Scientist: A glutamate on one helix of the target, a translation initiation inhibitor from leotiomyceta, is surrounded by residues of our starting nanobody. These are the sequences, each numbered sequentially rather than by an antibody scheme.

Target: MSHLQYFTYKGFGERVQKDTHYSQAVRIGNIVKISGQCGWDRLTEEIPSDIGQQVDRVFDNVEHTLRQAGGSGWEQVYQIRLYAAPFDMEVTEHFIRNLRKYLPNHQPLLTGVGVAALYGGARLEVEVEAHLGE

Starting nanobody: QVQLVESGGGLVQAGGSLRLSCAASGFTFSKAAMYWYRQAPGKEREWVAAISSVDGSTRYADSVKGRFTISRDNAKNTVYLQMNSLKPEDTAVYYCNVLEILWPLGFRDYWGQGTQVTVSA

The two are predicted to dock like this:
Amino acid sequence: MSHLQYFTYKGFGERVQKDTHYSQAVRIGNIVKISGQCGWDRLTEEIPSDIGQQVDRVFDNVEHTLRQAGGSGWEQVYQIRLYAAPFDMEVTEHFIRNLRKYLPNHQPLLTGVGVAALYGGARLEVEVEAHLGE
Amino acid sequence: QVQLVESGGGLVQAGGSLRLSCAASGFTFSKAAMYWYRQAPGKEREWVAAISSVDGSTRYADSVKGRFTISRDNAKNTVYLQMNSLKPEDTAVYYCNVLEILWPLGFRDYWGQGTQVTVSA
Repeated sequence: MSHLQYFTYKGFGERVQKDTHYSQAVRIGNIVKISGQCGWDRLTEEIPSDIGQQVDRVFDNVEHTLRQAGGSGWEQVYQIRLYAAPFDMEVTEHFIRNLRKYLPNHQPLLTGVGVAALYGGARLEVEVEAHLGE
Repeated sequence: QVQLVESGGGLVQAGGSLRLSCAASGFTFSKAAMYWYRQAPGKEREWVAAISSVDGSTRYADSVKGRFTISRDNAKNTVYLQMNSLKPEDTAVYYCNVLEILWPLGFRDYWGQGTQVTVSA
């Protein structure tokens, strides 16, 4: 058995835990790490074709995943990895808008890279690490 | 040199309307996302509205949805904030903001001086 606690969420998270054998988050002491989140609806798994809506859902899914793992959300994030397919202005403009909305009080580490493809034709995937404090 | 100049603020009674303007220069306006922020006395600056340069879509803070409308006129290099059904809670200095994108994730932001909006009960 693992000595680490793993977390998921209802819908997509529980389905892939069963079908694809992975979890949405892990807690390591005061650190939470999450699997990358795309713009899927957590229940229907649909990804909107509108890029602004897709990016908005990614940020909501990250917030949700962090809260499932016992965190308070984006405010505790210290590192962000953006995977974009393709890495263009459409994705990055909406991504930065959401960063400024969710992170008004700090500027975490950020790496952004272009990738050939993402699950289900998604335009972006976001992976974060958060520190829960003491 | 980037310049953002807000205007249109003032004193208005609750339920009233104001239209803020932000004249922009020193960058390619049509390729920049434009934002409105506000700061009430003793509070942190907060995001109010955004308008995309890539698709023209608009986004609003929950506290202003349905009452405020952001728009842009690329021919005049100007962004607007139409504020309707104003409440005393909307009292703040309103700032125009642009995020100049130099390359993917290479950004600089610029702020205007702000314009005061005061909503009396």

Colleague: That is the target's Glu93, met by the binder's Ala33, Ser52, Ser53 and Val54. Nearby, the target offers hydrophobic Phe87, Met89 and Ile96, and basic Arg97, Arg100 and Lys101. All structures and binding effects here are computed, not measured, and may be mistaken. Each variant is compared with the parent, the best design so far.

Scientist: If the binder carried Ala33→Tyr + Ser52→Asp + Asn97→Tyr + Leu99→Tyr, would its binding get stronger?

Colleague: No, it is predicted to weaken sharply, with no reliable pose. In the parent, Ala33 and Ser52 meet the target's Glu93, Asn97 hydrogen-bonds to its Arg100, and Leu99 rests on its Ile96. The tyrosines may crowd these spots, and aspartate may repel Glu93.

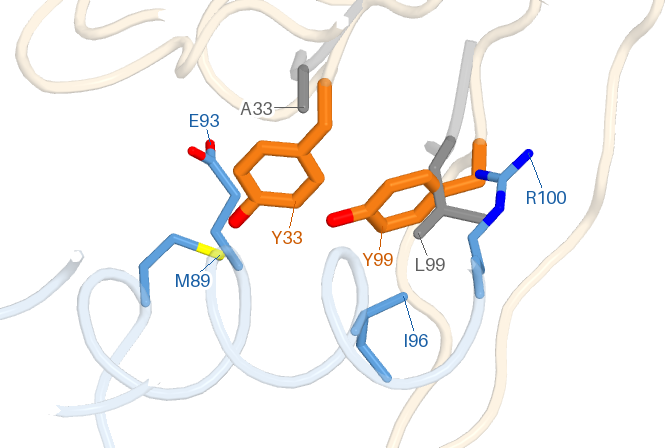
Leu99→Tyr and Ala33→Tyr on the parent's pose, with old side chains gray, new ones orange, and target Met89, Glu93, Ile96 and Arg100 blue. In every panel, a dashed line is a polar contact in that particular model; the text counts only contacts that most of the models share.

Scientist: Would Ala33→Gly + Asp55→Leu + Leu99→Ser + Asp109→Glu hurt how it sticks?

Colleague: Yes, it's predicted to hurt badly, and the binding mode becomes uncertain. Leucine cannot keep Asp55's hydrogen bond to the target's His94, while glycine and serine offer less surface to its Glu93 and Ile96. Asp109 only grazes the target's Arg100 in the parent.

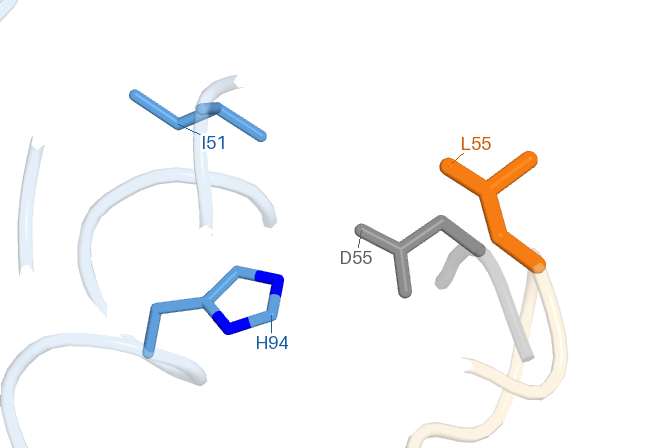
Asp55→Leu on the parent's pose, with target Ile51 and His94.

Scientist: After Ser52→Thr + Asp55→Lys + Arg59→Lys + Pro104→Asp, does it attach better?

Colleague: No, it is expected to attach far less well, and cannot be placed confidently. The parent's Arg59 forms a salt bridge with the target's Asp56, hydrogen-bonds to its Gly52 backbone and lies against its Arg97 despite their like charges. Lysine keeps the charge but lacks arginine's flat, multi-donor tip, which may matter.

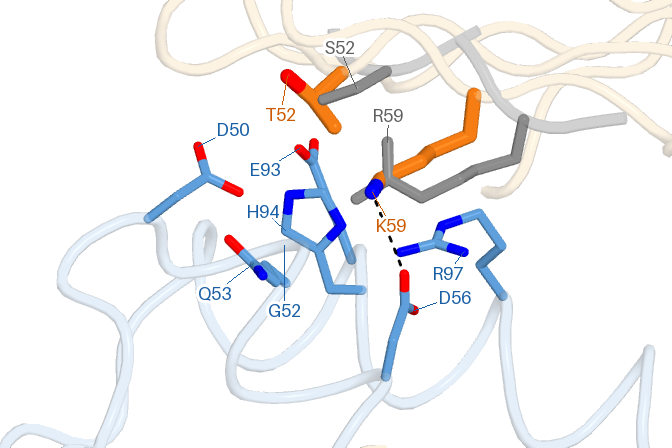
Arg59→Lys and Ser52→Thr, with target Gly52, Asp56, Glu93 and Arg97.

Scientist: Does Tyr35→Trp + Ser52→Asn + Asp55→Tyr + Phe107→His leave affinity intact?

Colleague: No, predicted affinity drops steeply, without a dependable pose. Tyr35 lies against the target's Arg97 and Arg100, and Phe107 against its Ile96. Larger side chains may disturb the fit there and along Glu93 and His94, and histidine is a more polar partner for isoleucine.

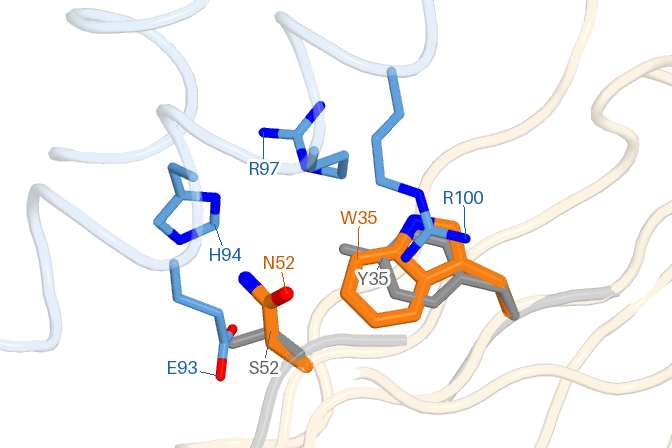
Ser52→Asn and Tyr35→Trp on the parent's pose, with target Glu93, His94, Arg97 and Arg100.

Scientist: With Tyr35→Phe + Val54→Thr + Arg59→Leu + Leu99→Ile, would binding strengthen?

Colleague: No, it should become much weaker, and no pose is trustworthy. Leucine cannot make Arg59's polar bonds, and threonine adds a hydroxyl where Val54 covers the target's Met89, Glu90 and Glu93. The milder-looking edits could contribute too.

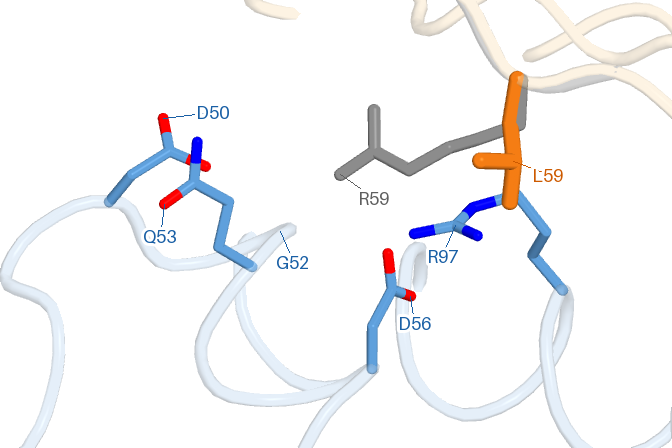
Arg59→Leu on the parent's pose, with target Gly52, Asp56 and Arg97.

Scientist: Would Ser53→Glu + Arg59→Gly + Ile101→Val + Pro104→Arg harm binding?

Colleague: Yes, severe harm is predicted, with the placement unresolved. Ser53 hydrogen-bonds to the target's Glu93, so glutamate there likely brings repulsion. Glycine removes Arg59's side chain, and valine shortens Ile101 where it meets the target's Met89.

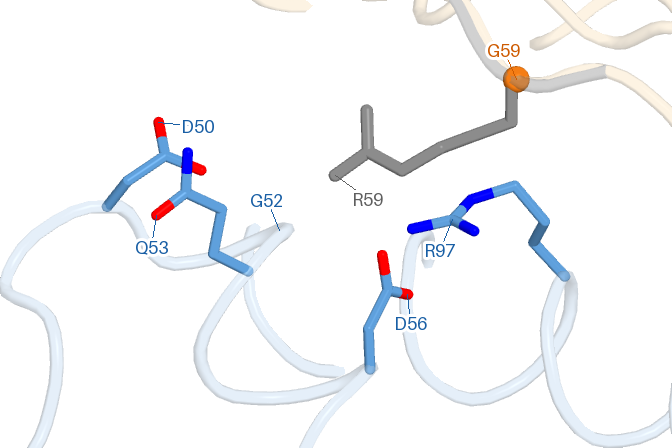
Arg59→Gly on the parent's pose, with target Gly52, Asp56 and Arg97.

Scientist: Can you say whether Leu102→Ile + Trp103→Glu + Pro104→Val + Phe107→Tyr makes it attach better?

Colleague: Yes, it is predicted to attach better, and becomes the parent. Pro104 only brushes the target's Phe87, whereas Val104 nestles against Phe87, Asp88, Met89 and Thr92. Tyr107 keeps the ring contact with the target's Ile96 and adds hydrogen bonds to Thr92 and the Glu93 backbone. The binder's Leu105 also gains contact with Thr92 and Ile96, while Ile102 and Glu103 contribute little directly. CDR3 seems to fit more closely, though no single edit can be credited.

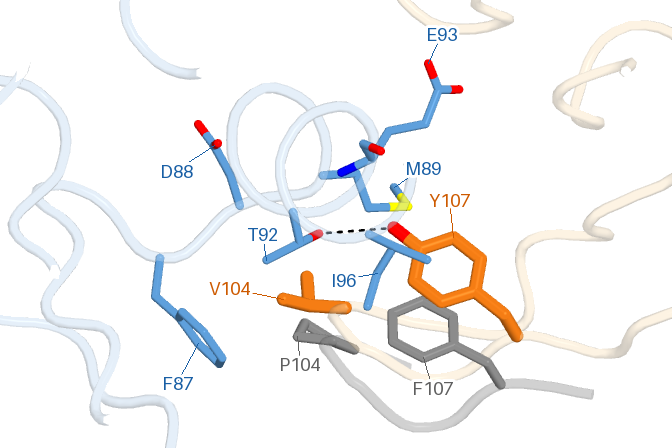
Pro104→Val and Phe107→Tyr, with target Phe87, Met89, Thr92, Glu93 and Ile96.

Scientist: Does affinity stay intact with Met34→Leu + Gly56→Leu + Ile101→Trp + Asp109→Glu?

Colleague: Predicted affinity actually increases, so this is the new parent. Where Ile101 touches only the target's Met89, Trp101 also covers Glu93 and Ile96 and hydrogen-bonds to Glu93. A broad ring with an NH donor plausibly suits that mixed surface. Glu109 keeps a salt bridge to the target's Arg100 that Asp109 already makes in the preceding parent, and neither new leucine has a steady contact. Val104 gains a backbone hydrogen bond to the target's Thr92, while Tyr35 and Val54 lose some contacts.

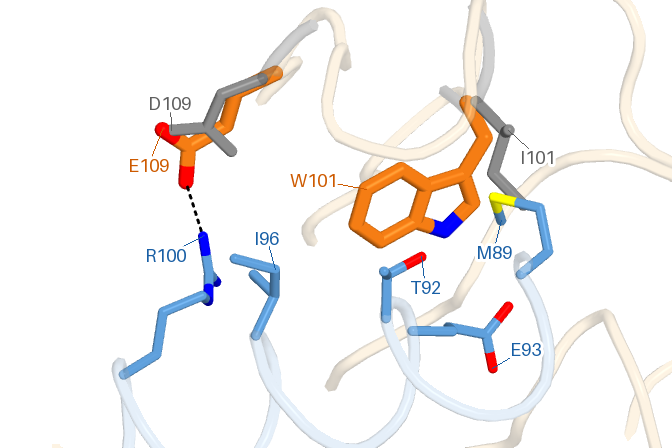
Ile101→Trp and Asp109→Glu, with target Met89, Glu93, Ile96 and Arg100.

Scientist: If it carried Ser52→Pro + Val54→Leu + Leu99→Pro + Leu105→Asp, would it bind more strongly?

Colleague: No, binding is predicted to weaken greatly, leaving no credible pose. Proline cannot replace Ser52's hydrogen bond to the target's Glu93, and may distort the backbone there or at Leu99, which now leans on the target's Arg100. Aspartate puts a charge where Leu105 meets the target's Phe87 and Thr92.

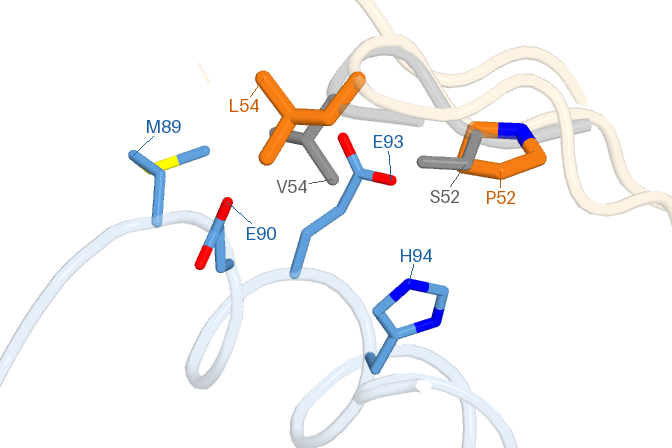
Val54→Leu and Ser52→Pro on the parent's pose, with target Met89, Glu90, Glu93 and His94.

Scientist: Would Ala33→Thr + Leu34→Met + Leu99→Ala + Glu103→Trp hurt its grip?

Colleague: Yes, it should hurt considerably, and the pose is in doubt. Positions 34 and 103 revert to their starting residues and have little or no target contact in the parent. Likelier causes are lost packing on the target's Arg100 or added bulk beside its Glu93.

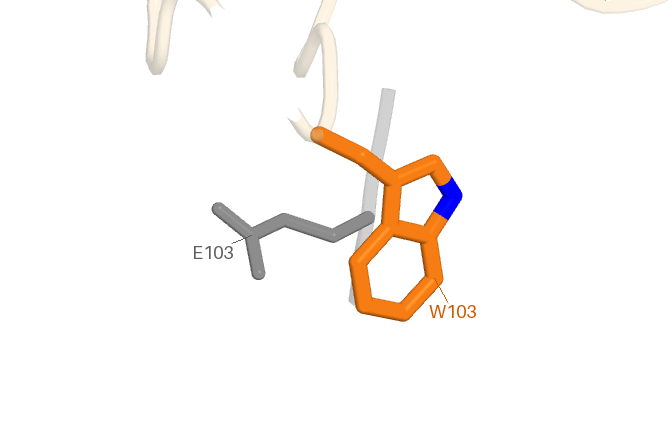
Glu103→Trp on the parent's pose, with no target residue close enough to draw.

Scientist: After Trp101→Leu + Glu103→Trp + Val104→Gly + Tyr107→Phe, is attachment better?

Colleague: No, it is modelled as far poorer, with no convincing placement. Leucine lacks Trp101's donor for the target's Glu93, and glycine removes the side chain that fits against its Phe87, Met89 and Thr92. Phenylalanine could still cover Ile96, which is Tyr107's only steady contact in this parent.

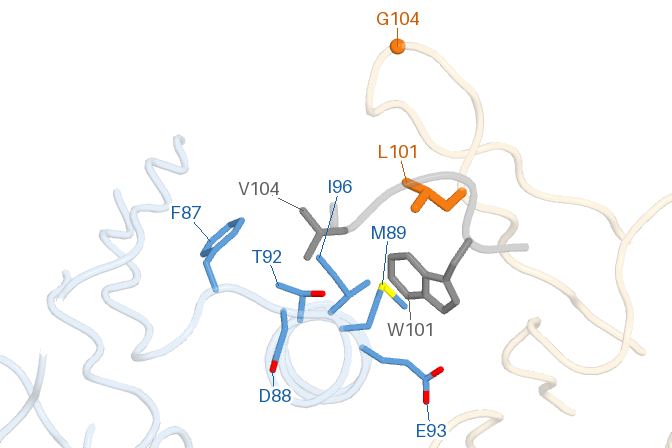
Trp101→Leu and Val104→Gly on the parent's pose, with target Phe87, Met89, Thr92, Glu93 and Ile96.

Scientist: Does Ala33→Ile + Val54→Arg + Trp101→Leu + Val104→Pro preserve affinity?

Colleague: No, computed affinity drops. Leu101 still touches the target's Met89 and Glu93 but loses Ile96 and the hydrogen bond. Pro104 keeps Phe87 and the backbone bond to Thr92, but covers less. Ile33 and Arg54 still reach the target's Glu93, yet the binder's Ser52 loses its bond there, and Tyr37 and Asn97 lose theirs to Arg100. Some added CDR3 packing apparently fails to compensate.

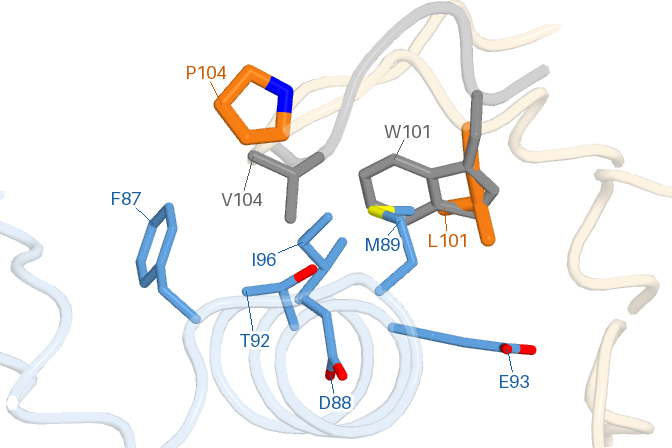
Val104→Pro and Trp101→Leu, with target Phe87, Met89, Thr92, Glu93 and Ile96.

Scientist: Would binding get stronger with Tyr35→Asp + Ser57→Ala + Leu99→His + Glu109→Lys?

Colleague: No, a large weakening is predicted, without a reliable pose. Leu99 and Glu109 both meet the target's Arg100, and lysine would turn that salt bridge into a likely repulsion. Tyr35 and Ser57 only skim the target in the parent, so contacts say little about them.

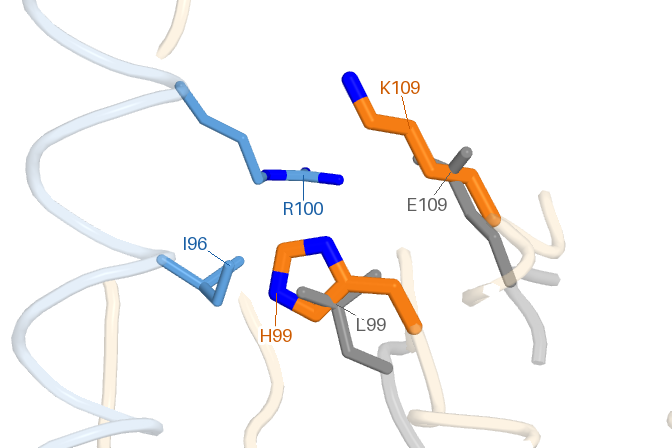
Leu99→His and Glu109→Lys on the parent's pose, with target Ile96 and Arg100.

Scientist: Would Ala50→Ser + Ser52→Thr + Ser53→Arg + Asp55→Ser hurt how it holds on?

Colleague: Yes, it's predicted to hurt a great deal. Thr52 touches the target's Glu93 without hydrogen-bonding, and Arg53 keeps only the backbone bond, reaching Met89 instead of forming a salt bridge. Ser55 loses the bond to the target's His94, while Ser50 changes little. Val54's packing and Trp101's hydrogen bond also go, suggesting that these contacts depend on one another.

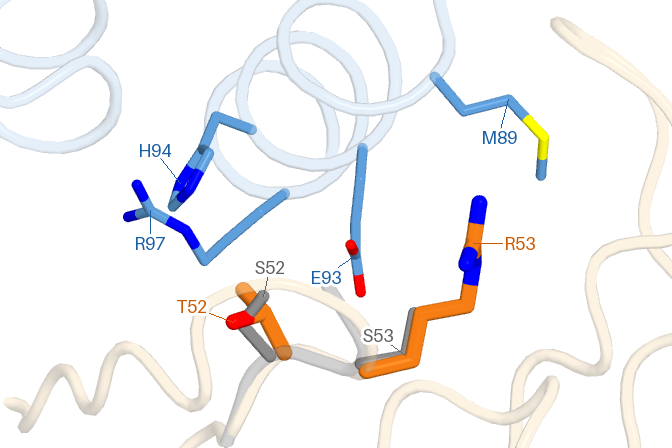
Ser53→Arg and Ser52→Thr, with target Met89, Glu93, His94 and Arg97.

Scientist: Does it attach better after Ser52→Asn + Arg59→Asp + Asn97→His + Leu105→Gly?

Colleague: No, it should attach much less well. Asp59 gains salt bridges to the target's Arg97 and Lys101 but gives up Gly52 and Asp56. Asn52 hydrogen-bonds to His94 instead of Glu93, and His97 keeps the bond to Arg100. Gly105 loses the packing on the target's Phe87, and Val104 loses its backbone bond to Thr92. The new charge pairs seem not to repay these losses.

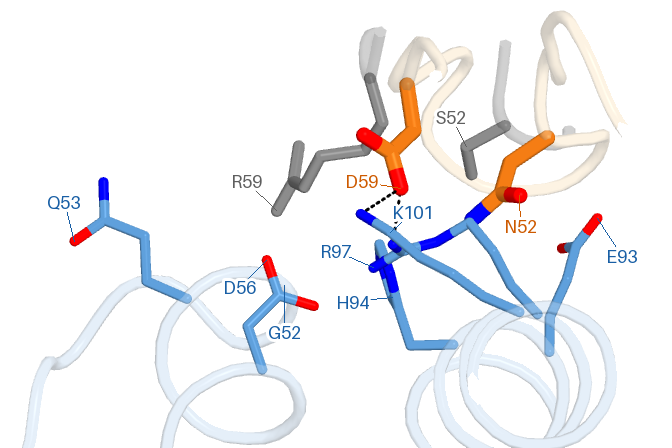
Arg59→Asp and Ser52→Asn, with target Asp56, Glu93, His94, Arg97 and Lys101.

Scientist: Is affinity intact with Ser53→Asn + Asn97→Tyr + Val104→His + Tyr107→Val?

Colleague: No, predicted affinity falls sharply, and the pose is uncertain. Bulkier residues may disrupt the bonds from Ser53 and Asn97 to the target's Glu93 and Arg100. Histidine may fit poorly in Val104's niche, and valine offers the target's Ile96 less surface than a ring.

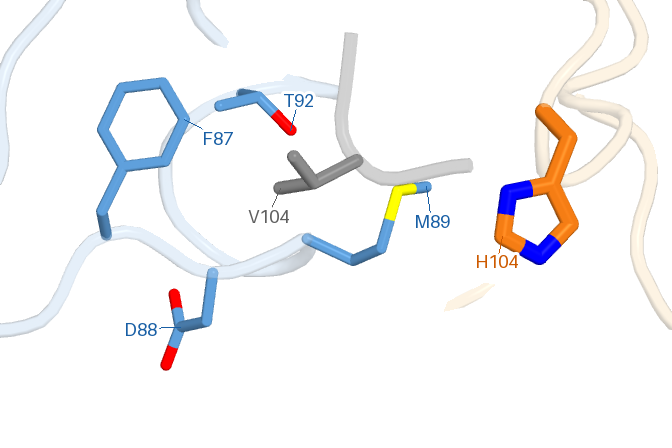
Val104→His on the parent's pose, with target Phe87, Asp88, Met89 and Thr92.

Scientist: If it carried Arg59→Pro + Leu99→Ala + Val104→Ser + Glu109→Asp, would binding strengthen?

Colleague: No, it is expected to be far weaker, with no dependable placement. Proline cannot bridge to the target's Asp56, while alanine and serine trim the hydrophobic surface facing its Arg100 and Phe87. Aspartate at 109 pairs with Arg100 in an earlier parent, so it is a less likely cause.

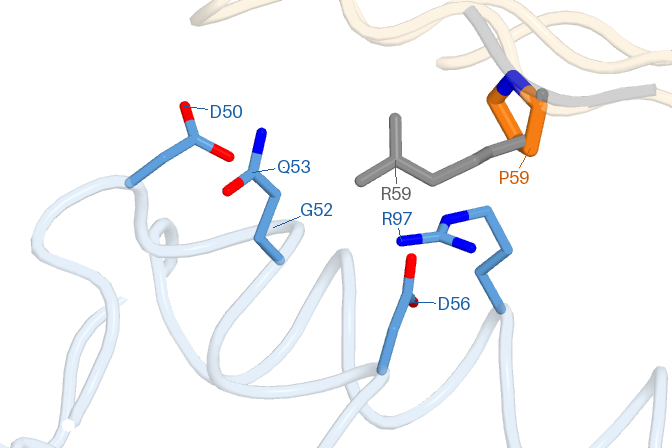
Arg59→Pro on the parent's pose, with target Gly52, Asp56 and Arg97.

Scientist: Which design comes out best?

Colleague: The one carrying Met34→Leu + Gly56→Leu + Ile101→Trp + Leu102→Ile + Trp103→Glu + Pro104→Val + Phe107→Tyr + Asp109→Glu. It is predicted to bind far better than the start, with a confidently modelled interface.

Final nanobody: QVQLVESGGGLVQAGGSLRLSCAASGFTFSKAALYWYRQAPGKEREWVAAISSVDLSTRYADSVKGRFTISRDNAKNTVYLQMNSLKPEDTAVYYCNVLEWIEVLGYREYWGQGTQVTVSA

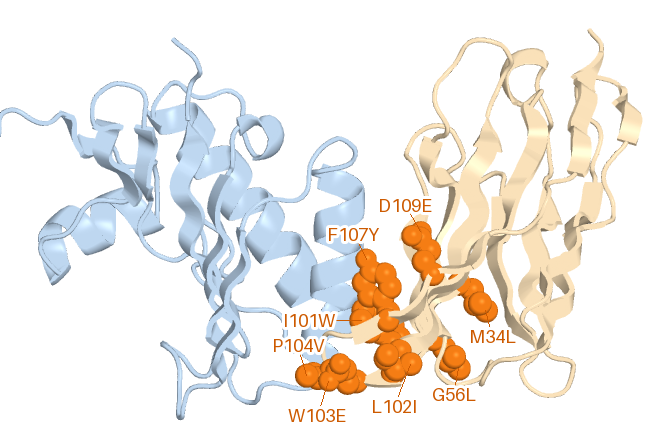
The final complex, with the target pale blue, the binder pale orange and side chains that differ from the start as orange spheres.

Scientist: So what does this target want from a binder?

Colleague: The predictions favor small residues around the target's Glu93: the binder's Ala33, Val54 and hydrogen-bonding Ser52 and Ser53, with Asp55 reaching His94. They favor arginine at 59 for the target's Gly52 and Asp56, and Trp47 against its Lys101. The target's Arg100 takes hydrogen bonds from Tyr37 and Asn97, packing from Leu99 and an acid at 109. Its patch of Phe87, Met89, Thr92 and Ile96 suits a well-fitted hydrophobic CDR3, with tryptophan at 101, valine at 104, leucine at 105 and an aromatic ring at 107.

They disfavor bulk or charge in place of those serines, replacing Arg59 or Leu99, a positive charge at 109, and smaller or more polar residues over the hydrophobic patch. Because the edits come in groups, each of these preferences remains an inference.